Reshaping a minibinder against an IrrE-like protein

The target is an IrrE N-terminal-like domain-containing protein from Bacillales, or possibly one domain of it. Its site is a largely hydrophobic face made of helices, bordered by a strand and several loops. The binder is a 64-residue miniprotein with three helices.

Target sequence: MMLPDKIKIAGVNYAVERAEELNNDPGDMGECIYQKALIRIKSNMAMDKQHQTFIHEMIHACIEEAGFGEQDEDFVNRVSIILHQVLKDNDFAWLKSE

Starting binder: MSKRLKAFLEALAEALRSYIRQMTEDDEDMDEETIEEIVEIIIEILKEARSKAFQYLEELEEEQ

Co-folded model of the target and the binder:
Amino acid sequence: MMLPDKIKIAGVNYAVERAEELNNDPGDMGECIYQKALIRIKSNMAMDKQHQTFIHEMIHACIEEAGFGEQDEDFVNRVSIILHQVLKDNDFAWLKSE
Amino acid sequence: MSKRLKAFLEALAEALRSYIRQMTEDDEDMDEETIEEIVEIIIEILKEARSKAFQYLEELEEEQ
């Protein structure tokens, strides 16, 4: 399943790009460029890893849009892993009952 | 709940709705009401966990 091409965060539409190289550091898996409202995800990764990395960058954007002046990478890692696991491992079929 | 933590959770809820909507656009049983319930449950799970991470965000706001 492919990544979304955009996502709305705090009323701001962030574009989502898959890229062969990132602007920050060649070793990074993703980046969030707040001033451009842009999330870039390295494309040479397994799809599950692309989604995990996307959720990681999405959380960075949520923190920035909430007005925090600093971010803790450990916090973002912990929350993104939990959210990705919940979203991947559950289909929520029990909520779709009629 | 602190002002910035509330703003973070609201931004996260909106982002999760957008993400889930796009990931499930081909699923006819996944309507907006269901998506909102899923997101509400996820947010409540995060709040109930009371992780050190959420306490950390509250401490950051008090410092800033």

Nothing here is measured in a lab: both the structures and the verdict on each variant come from computation. Each trial is compared with the parent sequence, the best design up to that point. Residues belong to the binder unless marked as the target's.

The first trial puts lysine in place of Arg4 and alanine in place of Met23 and Glu37, and predicted binding is about equivalent to the parent's. Lys4, in helix 1, keeps arginine's hydrogen bond to the backbone of the target's Gly67. Ala23 gives up contacts with the target's Met1, Pro4 and His51 at no evident net cost. The parent stays.

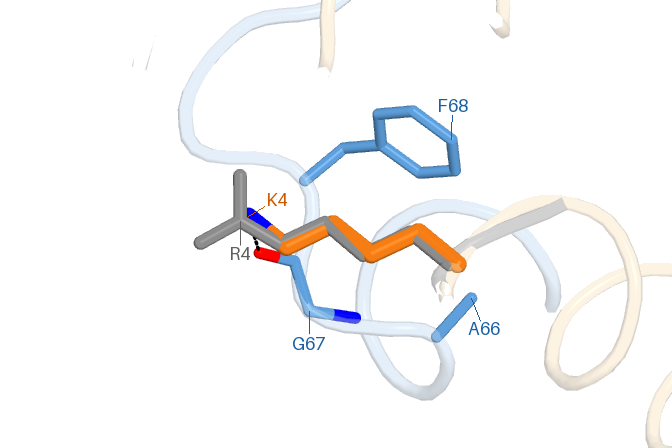
Lysine in place of Arg4 beside the target's Gly67 and Phe68, with the old side chain gray, the new one orange and target residues blue. Here and below, any dashes link polar atoms that lie close in one sampled model; only those that persist from model to model count as bonds in the text.

With lysine in place of Arg4, threonine in place of Asp31 and glutamate in place of Ala53, the modelled complex binds far more tightly than the parent. Glu53, in helix 3, still lies against the target's Phe75 and adds a salt bridge to its Arg78. That charge pair is a plausible contributor, since Lys4 repeats the old contacts and Thr31, in a loop, makes no steady ones. All three changes carry forward.

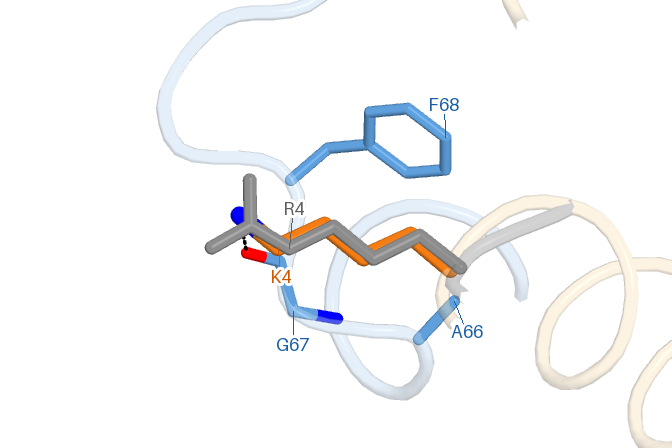
Lysine in place of Arg4, with the target's Ala66, Gly67 and Phe68.

If serine goes in place of Ala15, alanine in place of Ile41 and histidine in place of Arg50, binding is expected to go down. Ser15 keeps the target's Ile7 and Met58 as neighbors, but brings a hydroxyl into greasy surroundings. Ala41 only grazes the target's Leu95, while His50 retains arginine's contacts. The polar group or the lost packing could be responsible.

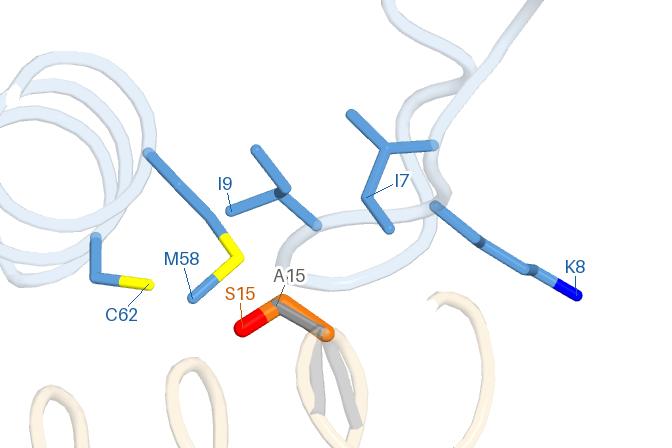
Serine in place of Ala15, near the target's Ile7, Met58 and Cys62.

According to the prediction, isoleucine in place of Phe8, asparagine in place of Ile20 and phenylalanine in place of Glu61 make the binder much worse at holding the target. No reliable pose emerges. In the parent, Phe8 reaches from helix 1 to the target's Ile59, Cys62, Ile63 and Phe75, and Ile20 meets its Leu87. A smaller side chain at 8 and a polar one at 20 may undermine that hydrophobic packing.

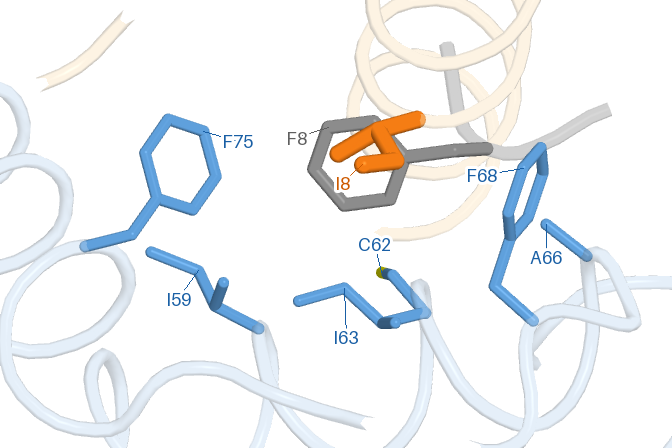
Isoleucine in place of Phe8, among the target's Ile59, Cys62, Ile63 and Phe75.

Next come valine in place of Ala7 and glutamate in place of both Ala15 and Gln22, and predicted binding is much weaker. The binder cannot be placed with confidence. The two alanines had nestled against the target, Ala7 at its Ala66 and Ala15 at its Ile7 and Met58. Larger side chains may not fit there, and burying a charge at 15 would be costly.

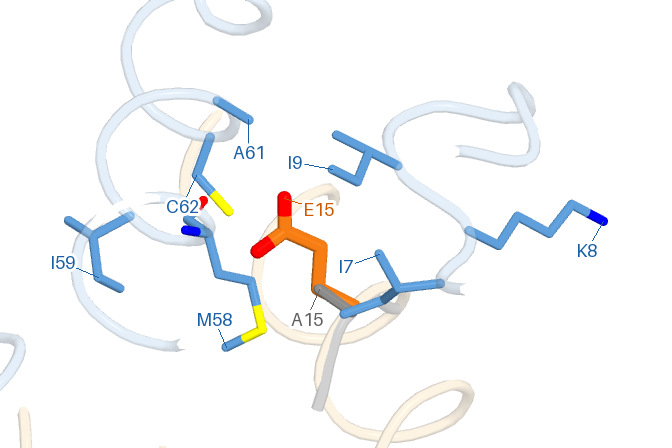
Glutamate in place of Ala15, near the target's Ile7, Ile9 and Met58.

The variant with tyrosine in place of Phe8, alanine in place of Leu16 and valine in place of Leu57 is predicted to bind less tightly than the parent. Tyr8 loses the target's Ile59 and Phe75, perhaps because its hydroxyl suits the nonpolar pocket poorly. Ala16 no longer reaches the target's Leu83, and Val57 falls short of its Phe68 and Phe75. Packing thins in three places at once.

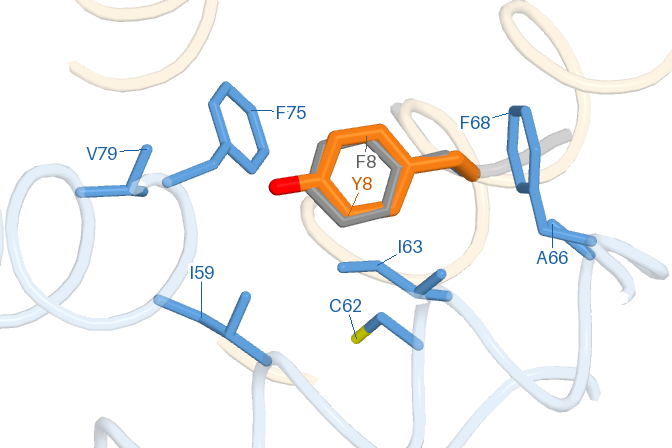
Tyrosine in place of Phe8, with the target's Ile59, Cys62, Ile63 and Phe75.

Put glycine in place of Ala11, phenylalanine in place of Leu16 and threonine in place of Ile20, and computed binding drops. Phe16 touches more of the target, adding its Met58 and Leu87, but Gly11 and Thr20 nearly lose contact. Glu14 also loses its hydrogen bonds to the backbone of the target's Ala10 and Gly11. Glycine tends to loosen a helix, which may contribute.

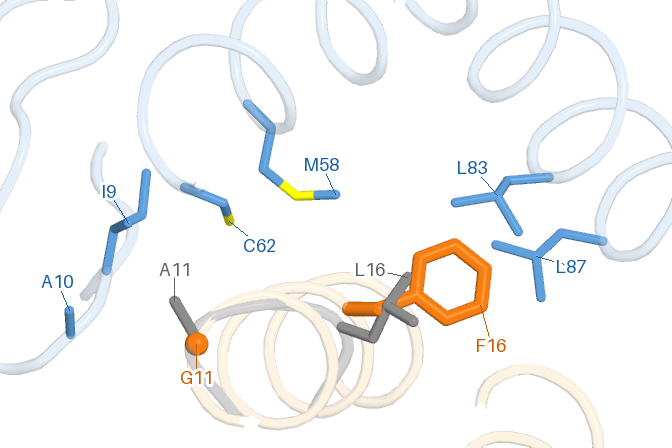
Phenylalanine in place of Leu16 and glycine in place of Ala11, with the target's Ala10, Met58, Cys62, Leu83 and Leu87.

Alanine in place of Met23 and Glu61, with histidine in place of Ile38, makes the binder far better at holding the target in the prediction. Ala61 settles against the target's Phe68, which glutamate only brushed, and His38 in helix 2 adds the target's Leu95 to its contact with Phe92. Ala15 gains a backbone-to-backbone hydrogen bond with Lys8 of the target's strand. Removing a charge beside an aromatic ring may help, though no change is isolated. This becomes the parent sequence.

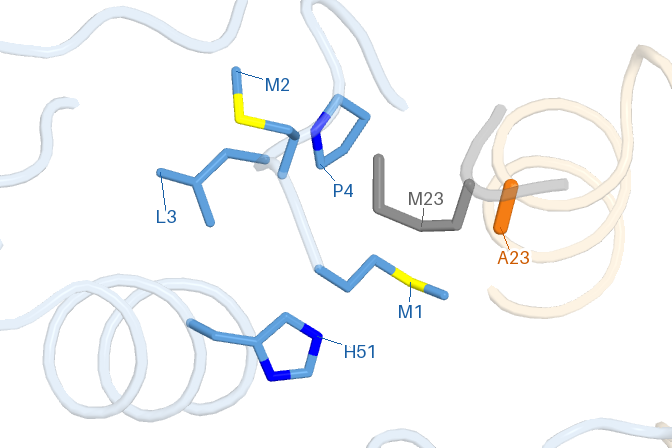
Alanine in place of Met23, near the target's Met1, Pro4 and His51.

Aspartate in place of Glu14, leucine in place of Arg50 and lysine in place of Tyr56 come out about equivalent to the parent in predicted binding. Though shorter, Asp14 keeps both hydrogen bonds to the target's backbone. Leu50 covers the target's Arg78, Val79 and Ile82 without arginine's hydrogen bond, and Lys56 leaves the target's Asp72. These positions appear tolerant, but the changes are not kept.

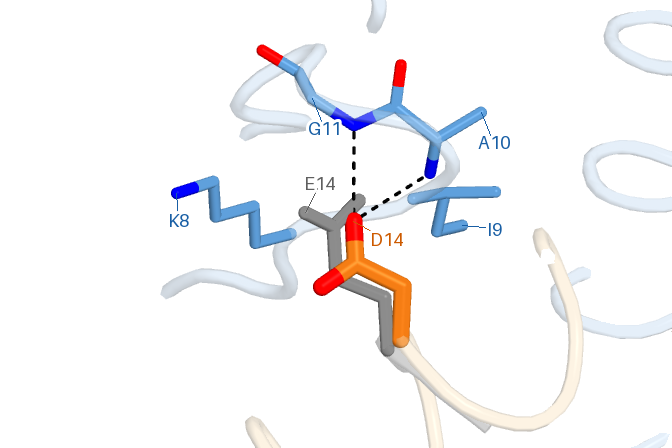
Aspartate in place of Glu14, beside the target's Lys8, Ala10 and Gly11.

A complex carrying lysine in place of Ala11, glutamate in place of Leu60 and serine in place of Ala61 is modelled as much less tightly bound. Lys11 touches more target residues than alanine, but it probably crowds the space by the target's Cys62. Positions 60 and 61, now polar, both let go of the target's Phe68, and Lys4 loses its hydrogen bond.

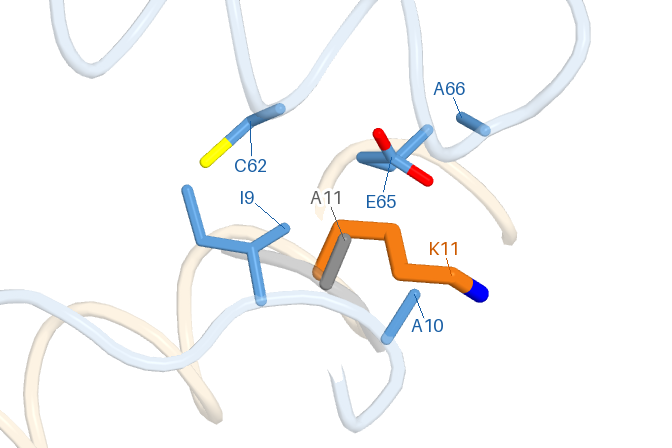
Lysine in place of Ala11, with the target's Ile9, Ala10, Cys62, Glu65 and Ala66.

With valine in place of Lys4, leucine in place of Tyr19 and tyrosine in place of Met30, binding is expected to fall. Leu19 finds hydrophobic partners but cannot make tyrosine's hydrogen bond to the target's His51. Val4 likewise loses the bond to the target's Gly67, and Tyr30 leaves the target's Lys96. Nonpolar contact seemingly fails to replace the polar links.

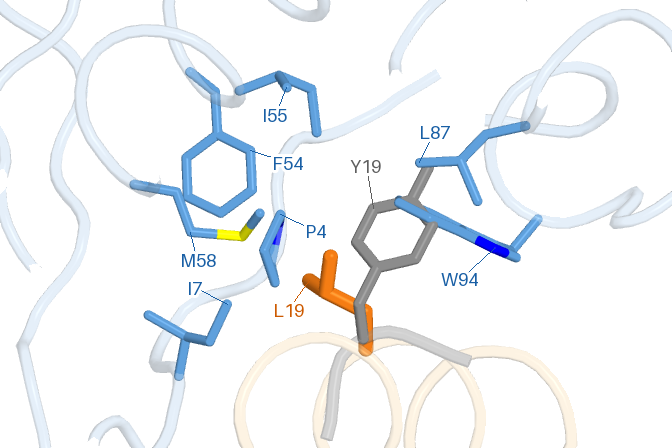
Leucine in place of Tyr19, among the target's Pro4, Ile7, Phe54, Met58 and Trp94.

The prediction has lysine in place of Tyr19, glutamine in place of Asp29 and tryptophan in place of Leu60 making the binder far worse at holding the target. Lys19 preserves the hydrogen bond to the target's His51, but sets a charge near its Phe54, Ile55 and Leu87. With the leucine result, this suggests that position 19 needs both ring and hydroxyl. Bulky Trp60, which still meets the target's Phe68, could share the blame.

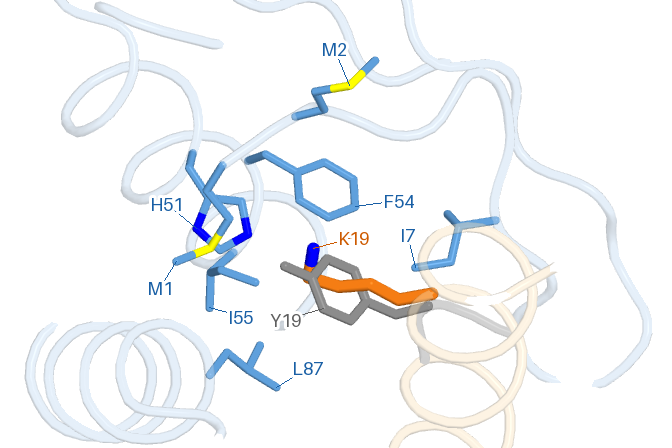
Lysine in place of Tyr19, with the target's His51, Phe54, Ile55 and Leu87.

Valine in place of Leu5, methionine in place of Leu46 and lysine in place of Leu57 give much weaker predicted binding. Position 5 hardly meets the target either way, and Met46 in helix 2 loses the target's Ile82. Lys57 keeps leucine's neighbors, the target's Phe68 and Phe75, but a charged group may be a poor match for that hydrophobic patch.

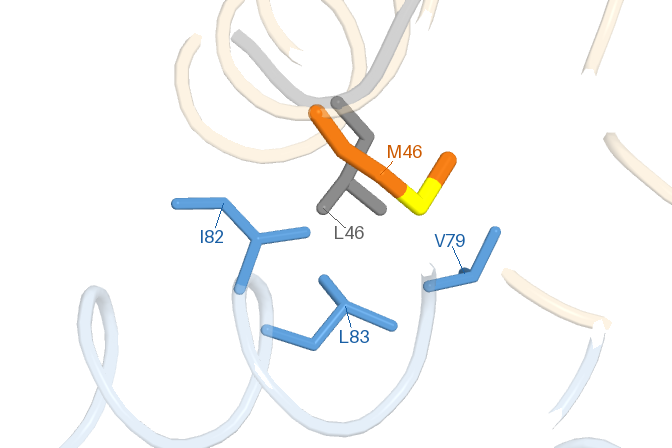
Methionine in place of Leu46, with the target's Val79, Ile82 and Leu83.

The variant with valine in place of Leu5, arginine in place of Ile41 and phenylalanine in place of Leu57 is computed to bind more tightly than the parent. Phe57 keeps both target phenylalanines and extends to the target's Ile63. Val5 stays marginal, and Arg41 trades the target's Trp94 and Leu95 for a glancing touch on its Asn90. The ring at 57 is the likeliest helper, filling space that valine could not, without lysine's charge. All three changes carry forward.

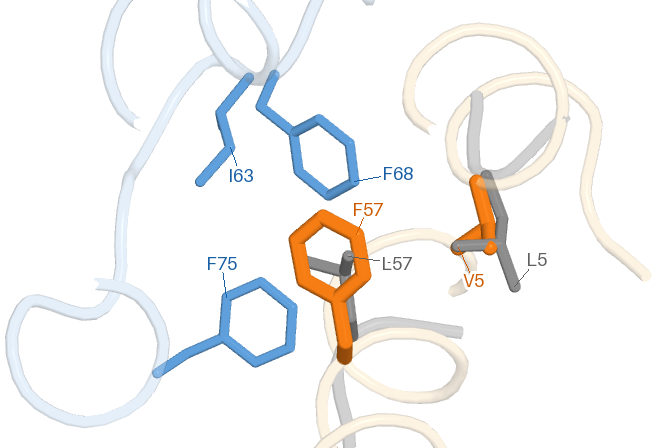
Phenylalanine in place of Leu57 and valine in place of Leu5, with the target's Ile63, Phe68 and Phe75.

If tyrosine goes in place of Phe8, lysine in place of Leu12 and arginine in place of Leu46, predicted binding falls sharply. No dependable pose is found. Leu12 had rested on the target's Cys62 and Leu46 on its Ile82 and Leu83. Two charges and a hydroxyl in the hydrophobic center are probably too costly to bury.

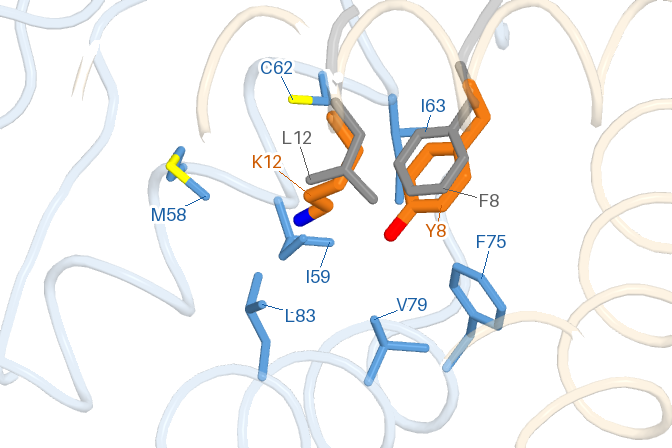
Tyrosine in place of Phe8 and lysine in place of Leu12, laid onto the earlier design's pose near the target's Cys62, Ile63 and Phe75.

Isoleucine in place of His38, glutamate in place of Arg41 and aspartate in place of Ala61 leave the binder much worse at holding the target, according to the prediction. Ile38 moves from the target's Trp94 to its Phe92 and Leu95, and Glu41 remains peripheral. Asp61 only skims the target's Phe68, as glutamate did, again suggesting that an acid is unwelcome there. Tyr19 and Gln64 also lose hydrogen bonds.

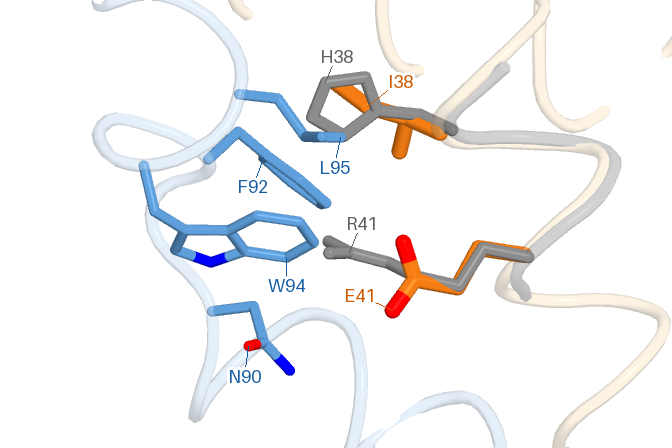
Isoleucine in place of His38 and glutamate in place of Arg41, with the target's Asn90, Phe92, Trp94 and Leu95.

With tyrosine in place of His38 and Glu53, and lysine in place of Arg41, predicted binding is about equivalent to the parent's. Tyr38 adds hydrogen bonds to the backbone of the target's Phe92 and Lys96, and Lys41 meets its Leu95. Tyr53 lies against the target's Phe75 and Arg78 without a salt bridge. Gains may offset losses, or a longer side chain at 53 may matter more than its charge. The parent stays.

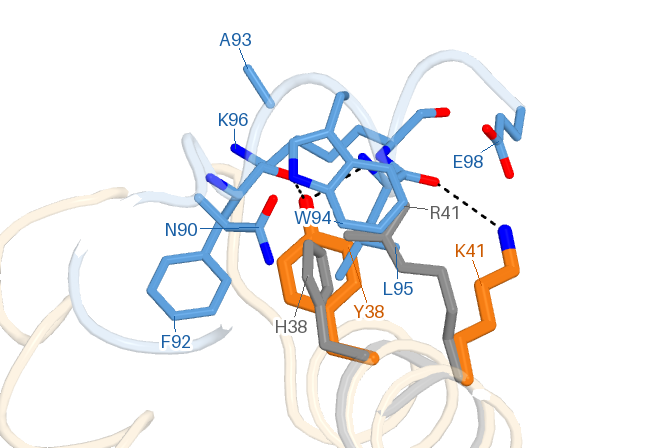
Tyrosine in place of His38 and lysine in place of Arg41, near the target's Phe92, Leu95 and Lys96.

The best design overall comes from trial fourteen. It differs from the start by Lys4, Val5, Ala23, Thr31, His38, Arg41, Glu53, Phe57 and Ala61, and is predicted to bind far better, with a confidently modelled interface.

Final binder: MSKKVKAFLEALAEALRSYIRQATEDDEDMTEETIEEHVERIIEILKEARSKEFQYFEELAEEQ

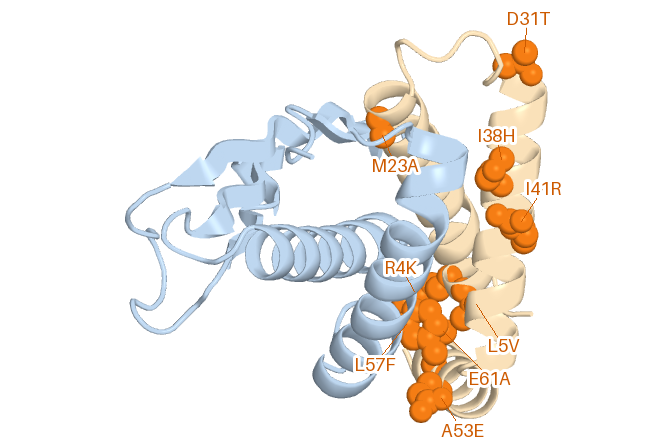
The final complex, with the target pale blue, the binder pale orange and side chains that differ from the start as orange spheres.

Because the changes came in groups, the lessons for single positions are inferences. The predictions favor a hydrophobic center: Phe8 and Phe57 against the target's Ile63 and Phe75, Leu12 on its Cys62, and Leu16 and Leu46 on its Leu83. They favor alanine at the close approaches, positions 7, 11 and 15, and nonpolar residues at 60 and 61 by the target's Phe68.

Around that center, they favor Tyr19 bonded to the target's His51, lysine or arginine at 4 and an acid at 14 for the target's backbone, and glutamate or tyrosine at 53 beside its Arg78. Positions 23, 50 and 56 look more forgiving. The predictions argue against charges or hydroxyls in the hydrophobic center, shrinking its large side chains, crowding the alanine positions and placing an acid at 61.